The target was holo-[acyl-carrier-protein] synthase.

Target sequence: MIPSNMYGIGVDIVKKDRISFLMERYGNRFLEKVFSPDEIDYCMNKKERAECFAGKFAAKEAFIKAKGGVEGLILRKVEILNDVRGRPYFRIYGKEYPPNKIGLSISHEKDYAIAVCVILEGGIR

Starting binder sequence: NDDDDELARRLAKIGIAAKKRLRKAGPSRETSELLEIVILILMIAFVLSDNEDDANKYLYDIPN

In silico complex, binder last:
Amino acid sequence: MIPSNMYGIGVDIVKKDRISFLMERYGNRFLEKVFSPDEIDYCMNKKERAECFAGKFAAKEAFIKAKGGVEGLILRKVEILNDVRGRPYFRIYGKEYPPNKIGLSISHEKDYAIAVCVILEGGIR
Amino acid sequence: NDDDDELARRLAKIGIAAKKRLRKAGPSRETSELLEIVILILMIAFVLSDNEDDANKYLYDIPN
């Protein structure tokens, strides 16, 4: 993917232990505040639940940085879903954005998740 | 819950003030470790808050 009309780029790194702590202390109150039911269902079926949630959280933060603001944004409405091959993509307020509109990559390393979000010009309206 | 909202406001105030001080101090191993604690405090404030919009403003350091 070679961006030619990039609107914004955002990068975020999330410590898995912060997510683990919030899950352990606040449970569904934390999860339902940050994540949609579909995101929760996906991650709760993963072996490494906190890692899965950390990746999706990093992606939300990367999107916010790429967008340049959070005014009026409901975090659980910025969803990171996975296609049949497991590739992450955004569904934002019910609208799906394929990679040629909003690029997303998530990686995990030991204690951290990192996400990169590239919004292409005309990618969000 | 009114008690949770009051705690959320107090934690947000503390976290925002601490964040400003860490920016002033500049990057170091110590400031990076303290920043993780501050982020956690702001996340707790967000979880406890009834107003999702206000809590989001405190969690992110990006001008609107």

All structures and binding effects described here were predicted by computation, not measured in a laboratory.

As a result of L40M+I44V+L48K+D53N, the binder lost much of its predicted affinity. In the starting design, binder L40 had rested against target F21 and L22, and binder I44 against target Y26. Binder L48 had shared a backbone hydrogen bond with target R29, while binder D53 only grazed target G72 and L73. The variant could not be placed reliably on the target. Reshaping the hydrophobic contacts or bringing a lysine near an arginine may have hurt, but no substitution was tested alone. The starting design remained the current lead.

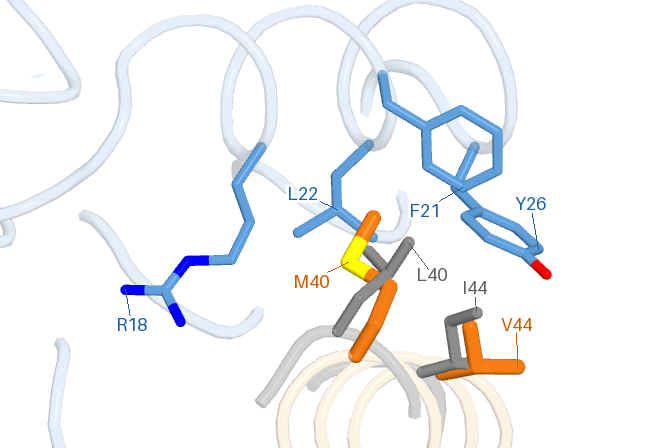
Binder L40M+I44V beside target R18, F21, L22 and Y26, with old side chains in gray, new ones in orange and target residues in blue. The close-ups each come from a single predicted structure, whose polar contacts are dashed; the text goes by what most predictions agree on, which may be fewer bonds.

Once M43L was made, the modelled interaction was undermined. The binder's methionine had reached target L22, F30 and F57. Leucine kept L22 and F57 but traded F30 for target R18, and binder E36 lost its packing against target K15. A shorter, branched side chain probably fitted this aromatic patch less well than flexible methionine, and M43 was retained.

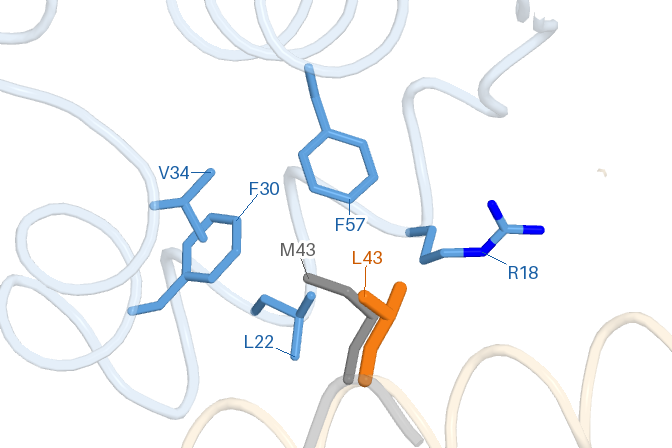
Binder M43L among target R18, L22, F30, V34 and F57.

With I39T, the predicted association with the target seemed to hold. Threonine lay against target R18 as isoleucine had, suggesting that this contact did not need a fully hydrophobic side chain. The substitution was not carried forward.

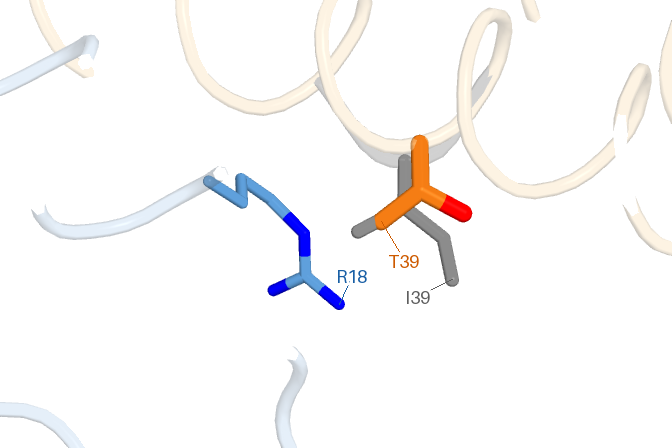
Binder I39T next to target R18.

The next design carried D4E+E36K+I44L+D53S, and the computed outcome for binding was a steep decline. Binder D4 and E36 had formed salt bridges with target R29 and R18, respectively, and E36 had also leaned on target K15. Binder I44 had met target Y26, whereas binder D53 was peripheral. No dependable complex emerged, and the design was dropped. Placing a lysine opposite two positive target residues was a plausible cause, though the other substitutions could have contributed.

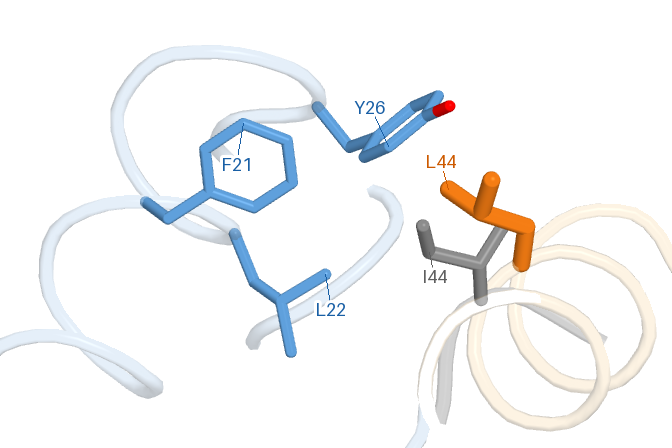
Binder I44L with target F21, L22 and Y26.

With M43L+V47W+N56V+N64K in place, the binder was predicted to fall far short of the current lead, and its position on the target became uncertain. Binder V47 had nestled among target Y26, R29 and F30, where tryptophan may have been too bulky. Binder N56 had hydrogen-bonded to the backbone of target L73, which a valine side chain cannot do. M43L had already been unfavorable alone, and binder N64 had no lasting contact. None of these substitutions was kept.

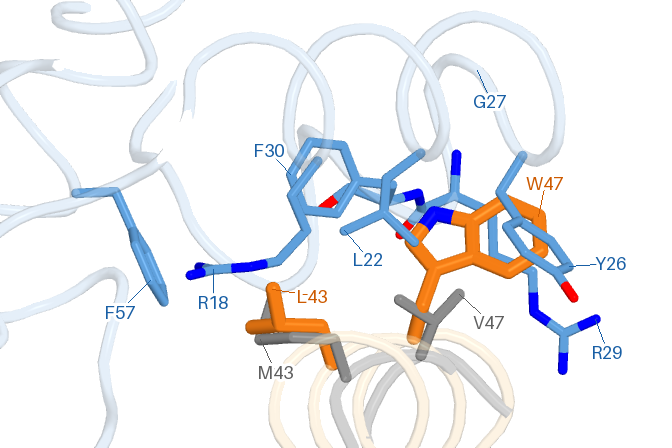
Binder M43L+V47W, overlaid on the earlier design's pose, with target R18, L22, Y26, G27, R29, F30 and F57.

For P63V, the predicted outcome was a large gain of affinity. Proline, at the end of the binder's third helix, had made no stable contact, whereas valine settled against target E61, I64 and K65. The pose shifted, bringing binder L59 onto target I64, V70 and L75. In exchange, binder E52 lost its salt bridge with target R76, and binder Y60 left target I64. The added hydrophobic packing probably outweighed those losses, perhaps helped by the removal of proline's backbone constraint. This design became the current lead.

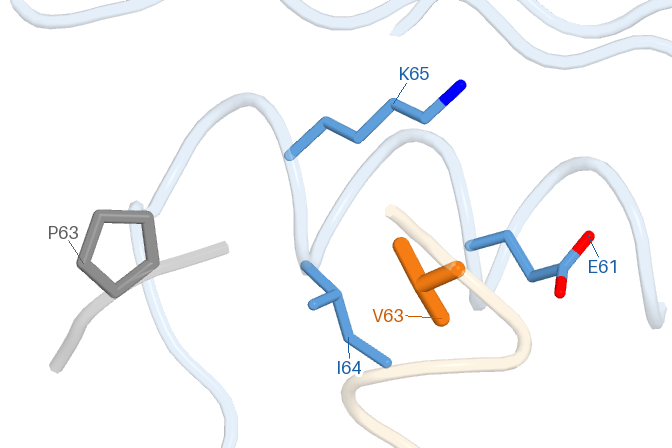
Binder P63V with target E61, I64 and K65, the old binder overlaid on the new pose.

As a result of A25Q, predicted affinity was neither gained nor lost. Neither residue at this position in the binder's first helix engaged the target consistently. Binder M43 lost a contact with target R18 at no evident cost, and the current lead stayed as it was.

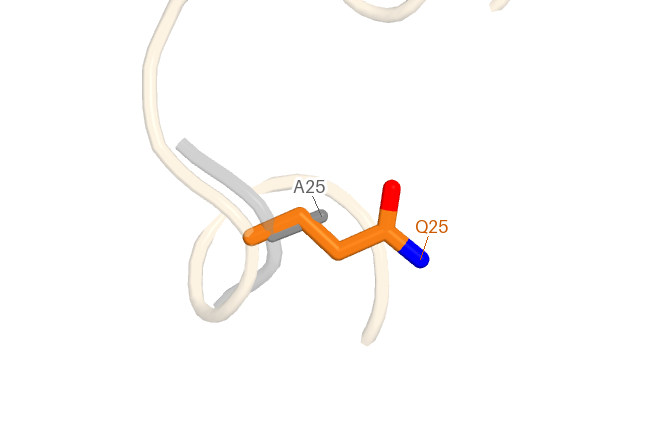
Binder A25Q, with no target residue near enough to be drawn.

Once S32G was made, the modelled interaction was preserved as in the current lead. This site in the binder's second helix had no regular target partner before or after. Glycine can destabilize a helix, but no penalty was apparent here. Serine was retained.

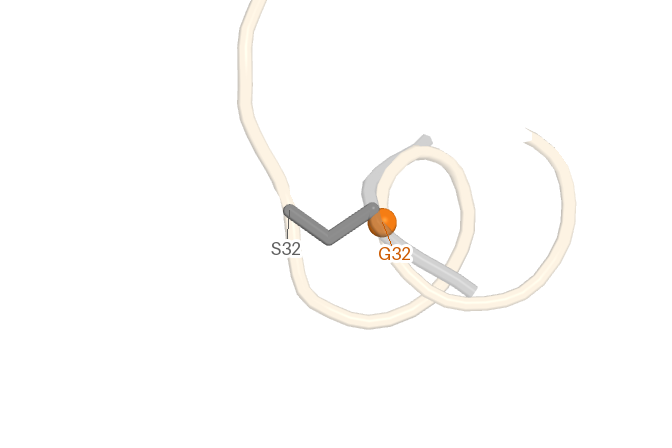
Binder S32G, with no target residue in drawing range.

With A55D, the computed association seemed to stay level. Alanine in the binder's third helix had only brushed target K33. Aspartate formed a salt bridge with that lysine, and binder F46 regained a backbone hydrogen bond to it. The cost of stripping water from the charged groups may have offset their attraction, and the current lead was unchanged.

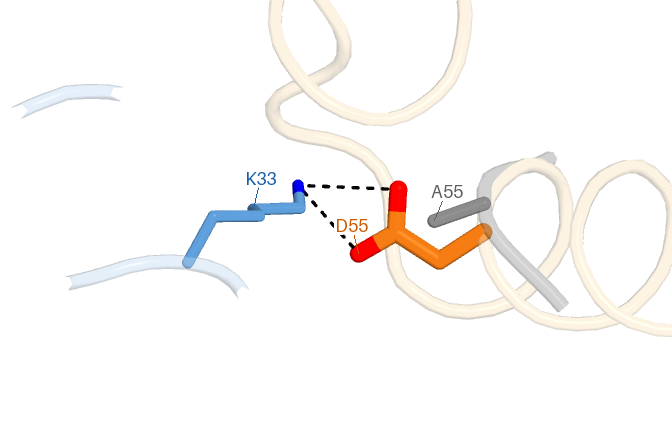
Binder A55D beside target K33.

The binder then received D3E+V38A+L42I+A55D, and the predicted outcome for binding was an improvement. Binder D55 again paired with target K33, and the backbone hydrogen bond between binder F46 and that lysine returned. Binder positions 3, 38 and 42 had no persistent target contact in either form. Since A55D alone had been neutral, the contacts did not explain the gain, which could be credited only to the combination. This design became the current lead, carrying all four substitutions along with P63V.

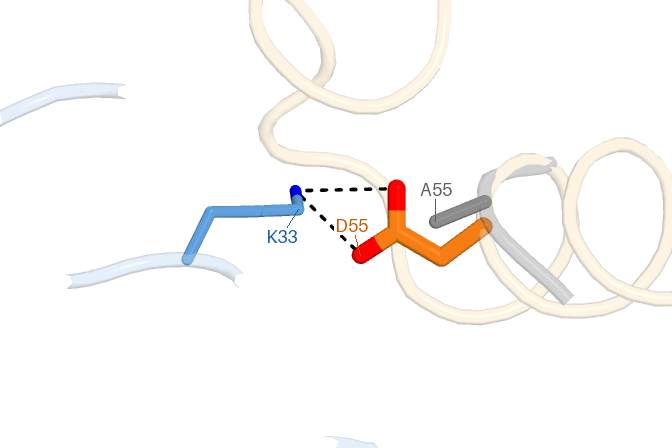
Binder A55D, from D3E+V38A+L42I+A55D, with target K33.

With I39T in place, the binder matched the current lead in predicted affinity. Isoleucine and threonine both made only glancing contact with target R18, consistent with a tolerant position at the edge of the interface. Isoleucine stayed.

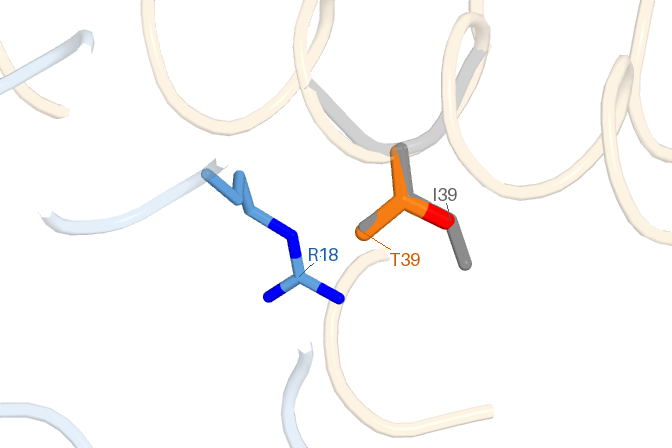
Binder I39T alongside target R18.

For N51D, the prediction was no change in affinity. Neither the amide nor the acid in this binder loop found a stable partner on the target. Binder Y60 slipped off target V70 without a clear penalty, and the substitution was not adopted.

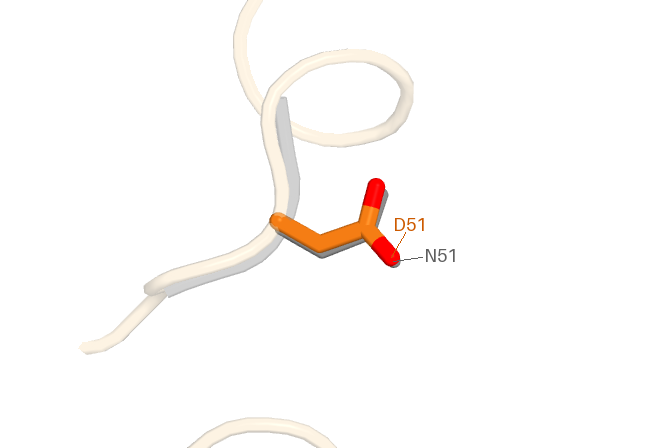
Binder N51D, with no target residue close enough to show.

As a result of L40F, predicted affinity was lost. Phenylalanine in the binder's second helix met the same target residues as leucine had: R18, F21 and L22. Binder D4 gained packing against target R29, but binder M43 lost its contact with target L22. The larger ring may have crowded the neighboring methionine away from their shared patch. Leucine was kept.

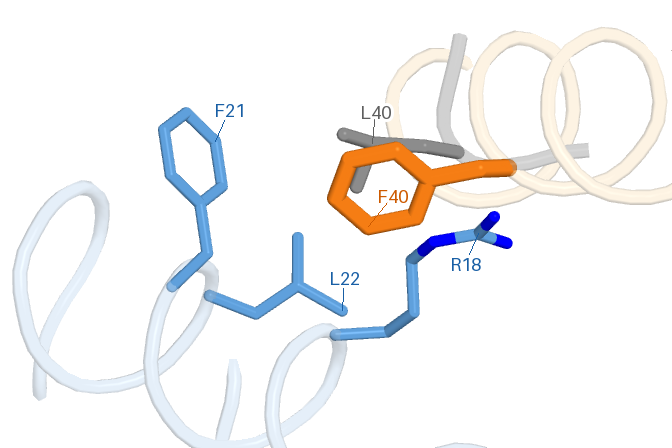
Binder L40F with target R18, F21 and L22.

Once L7E+I39T+I42L+N56Q was introduced, the computed interaction remained about as strong as in the current lead. Binder N56 had hydrogen-bonded to the backbone of target V70, G72 and L73 and rested against V70. Glutamine kept the bonds to G72 and L73 and moved its packing to G72. Binder T39 engaged target R18 more fully than isoleucine had, while binder positions 7 and 42 stayed uninvolved. The set was not carried forward.

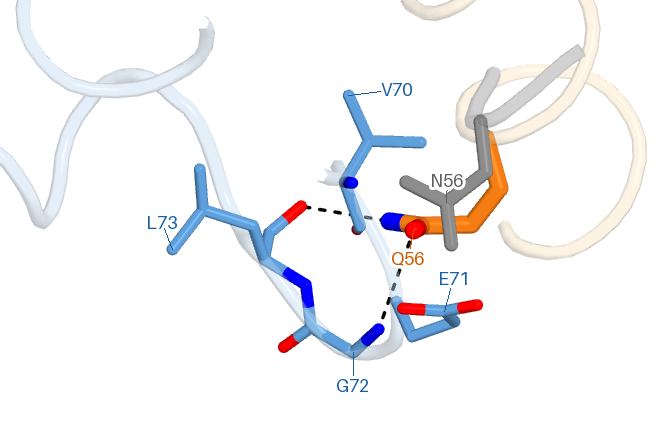
Binder N56Q, from L7E+I39T+I42L+N56Q, with target V70, E71, G72 and L73.

With N56Q alone, the modelled association again seemed to hold. Glutamine bonded to the backbone of target G72 and L73, although both it and binder Y60 lost contact with target V70. Either amide therefore appeared able to satisfy this target loop. The current lead kept asparagine.

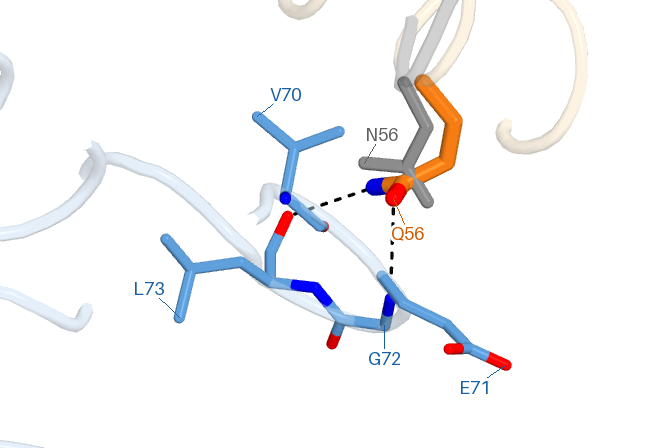
Binder N56Q beside target V70, E71, G72 and L73.

Another design introduced M43W+I44L+N56L+V63E, and predicted binding declined sharply, with no trustworthy placement on the target. Binder M43 had contacted target R18, L22 and F57, and binder I44 had covered target Y26. Tryptophan may have overfilled the methionine's site, and leucine at binder position 56 lacked an amide for the target loop. Glutamate at binder position 63 put a negative charge where valine had touched target E61, I64 and K65. These possible causes could not be separated, and the design was discarded.

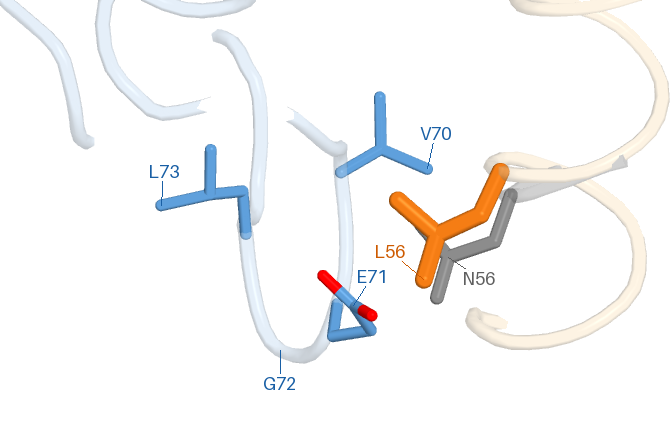
Binder N56L with target V70, E71, G72 and L73.

With F46M+L48A+S49T+D55E in place, the binder was predicted to underperform the current lead by a wide margin. Binder F46 had lain against target K33 and L75, with a backbone hydrogen bond to K33, whereas methionine only skimmed target K33 and V34. Binder A48 and T49 preserved the backbone hydrogen bonds to target R29 and K33, respectively. Binder E55 kept the salt bridge with target K33, and binder I39 gained packing against target R18. Loss of the aromatic ring was thus the likeliest explanation, although F46M was never tested alone. The current lead stood.

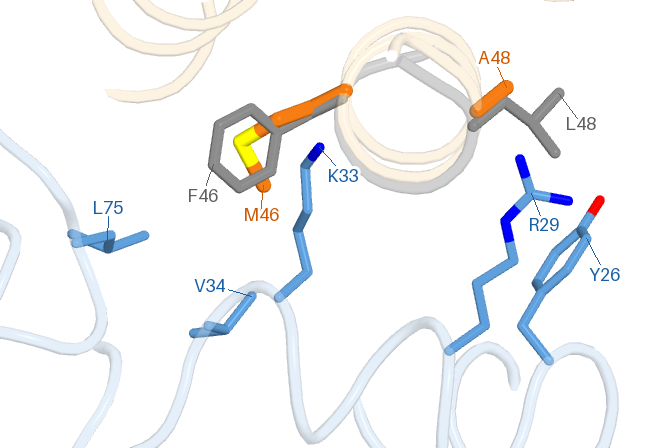
Binder F46M+L48A with target Y26, R29, K33, V34 and L75.

For I39Q+L40F+V47N+V63F, the predicted outcome was a large loss of affinity, and no bound arrangement could be assigned with confidence. Binder V47 had sat among target Y26, R29 and F30, a partly aromatic site that may not have suited polar asparagine. Phenylalanine might have been too large to replace binder V63 against target E61, I64 and K65. L40F had already been unfavorable alone, while binder I39 had hardly reached target R18. The loss could not be pinned on one substitution, and none was kept.

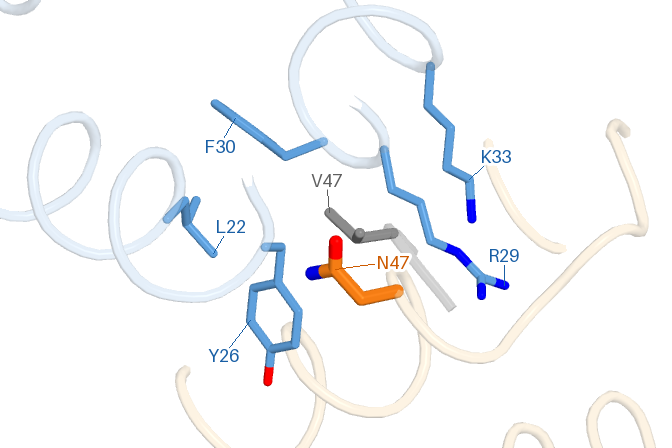
Binder V47N among target L22, Y26, R29, F30 and K33.

The best design overall was the starting binder with D3E+V38A+L42I+A55D+P63V. It was predicted to bind far better than the start, and its interface was modelled with confidence.

Final binder sequence: NDEDDELARRLAKIGIAAKKRLRKAGPSRETSELLEIAILIIMIAFVLSDNEDDDNKYLYDIVN

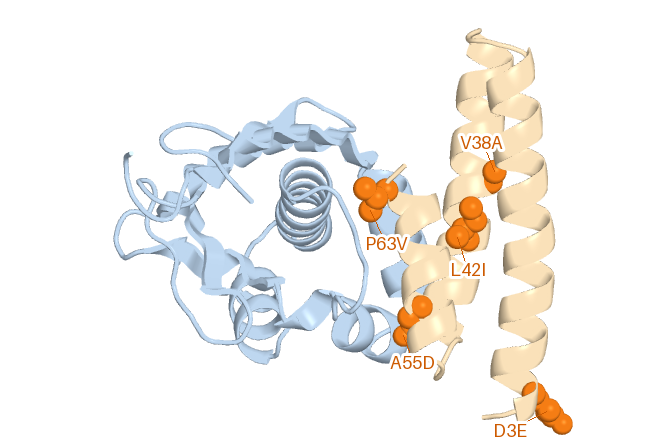
The whole final complex, with the target in pale blue, the binder in pale orange and the side chains that differ from the start as orange spheres.

Taken together, the predictions favored hydrophobic side chains of well-matched size along the binder's second helix. These were L40 against target F21 and L22, M43 against target L22 and F57, I44 against target Y26, F46 against target K33 and L75, and V47 among target Y26, R29 and F30. Single substitutions supported leucine over phenylalanine at position 40 and methionine over leucine at position 43, while the evidence for the others came from combined substitutions. On the third helix, the clearest preference was valine over proline at position 63, which also brought binder L59 onto target I64, V70 and L75.

Around that core, the favored designs set binder D4, E36 and D55 opposite target R29, R18 and K33, respectively, although the D55 salt bridge gave no predicted gain by itself. They also kept an amide, asparagine or glutamine, at binder position 56 for the backbone of target G72 and L73. Binder positions 25, 32, 39 and 51 tolerated the substitutions tried. With less certainty, since these came only in groups, the predictions argued against a positive charge at binder position 36, tryptophan at 43, loss of the ring at 46, a nonpolar residue at 56, and bulky or polar replacements for the valines at 47 and 63.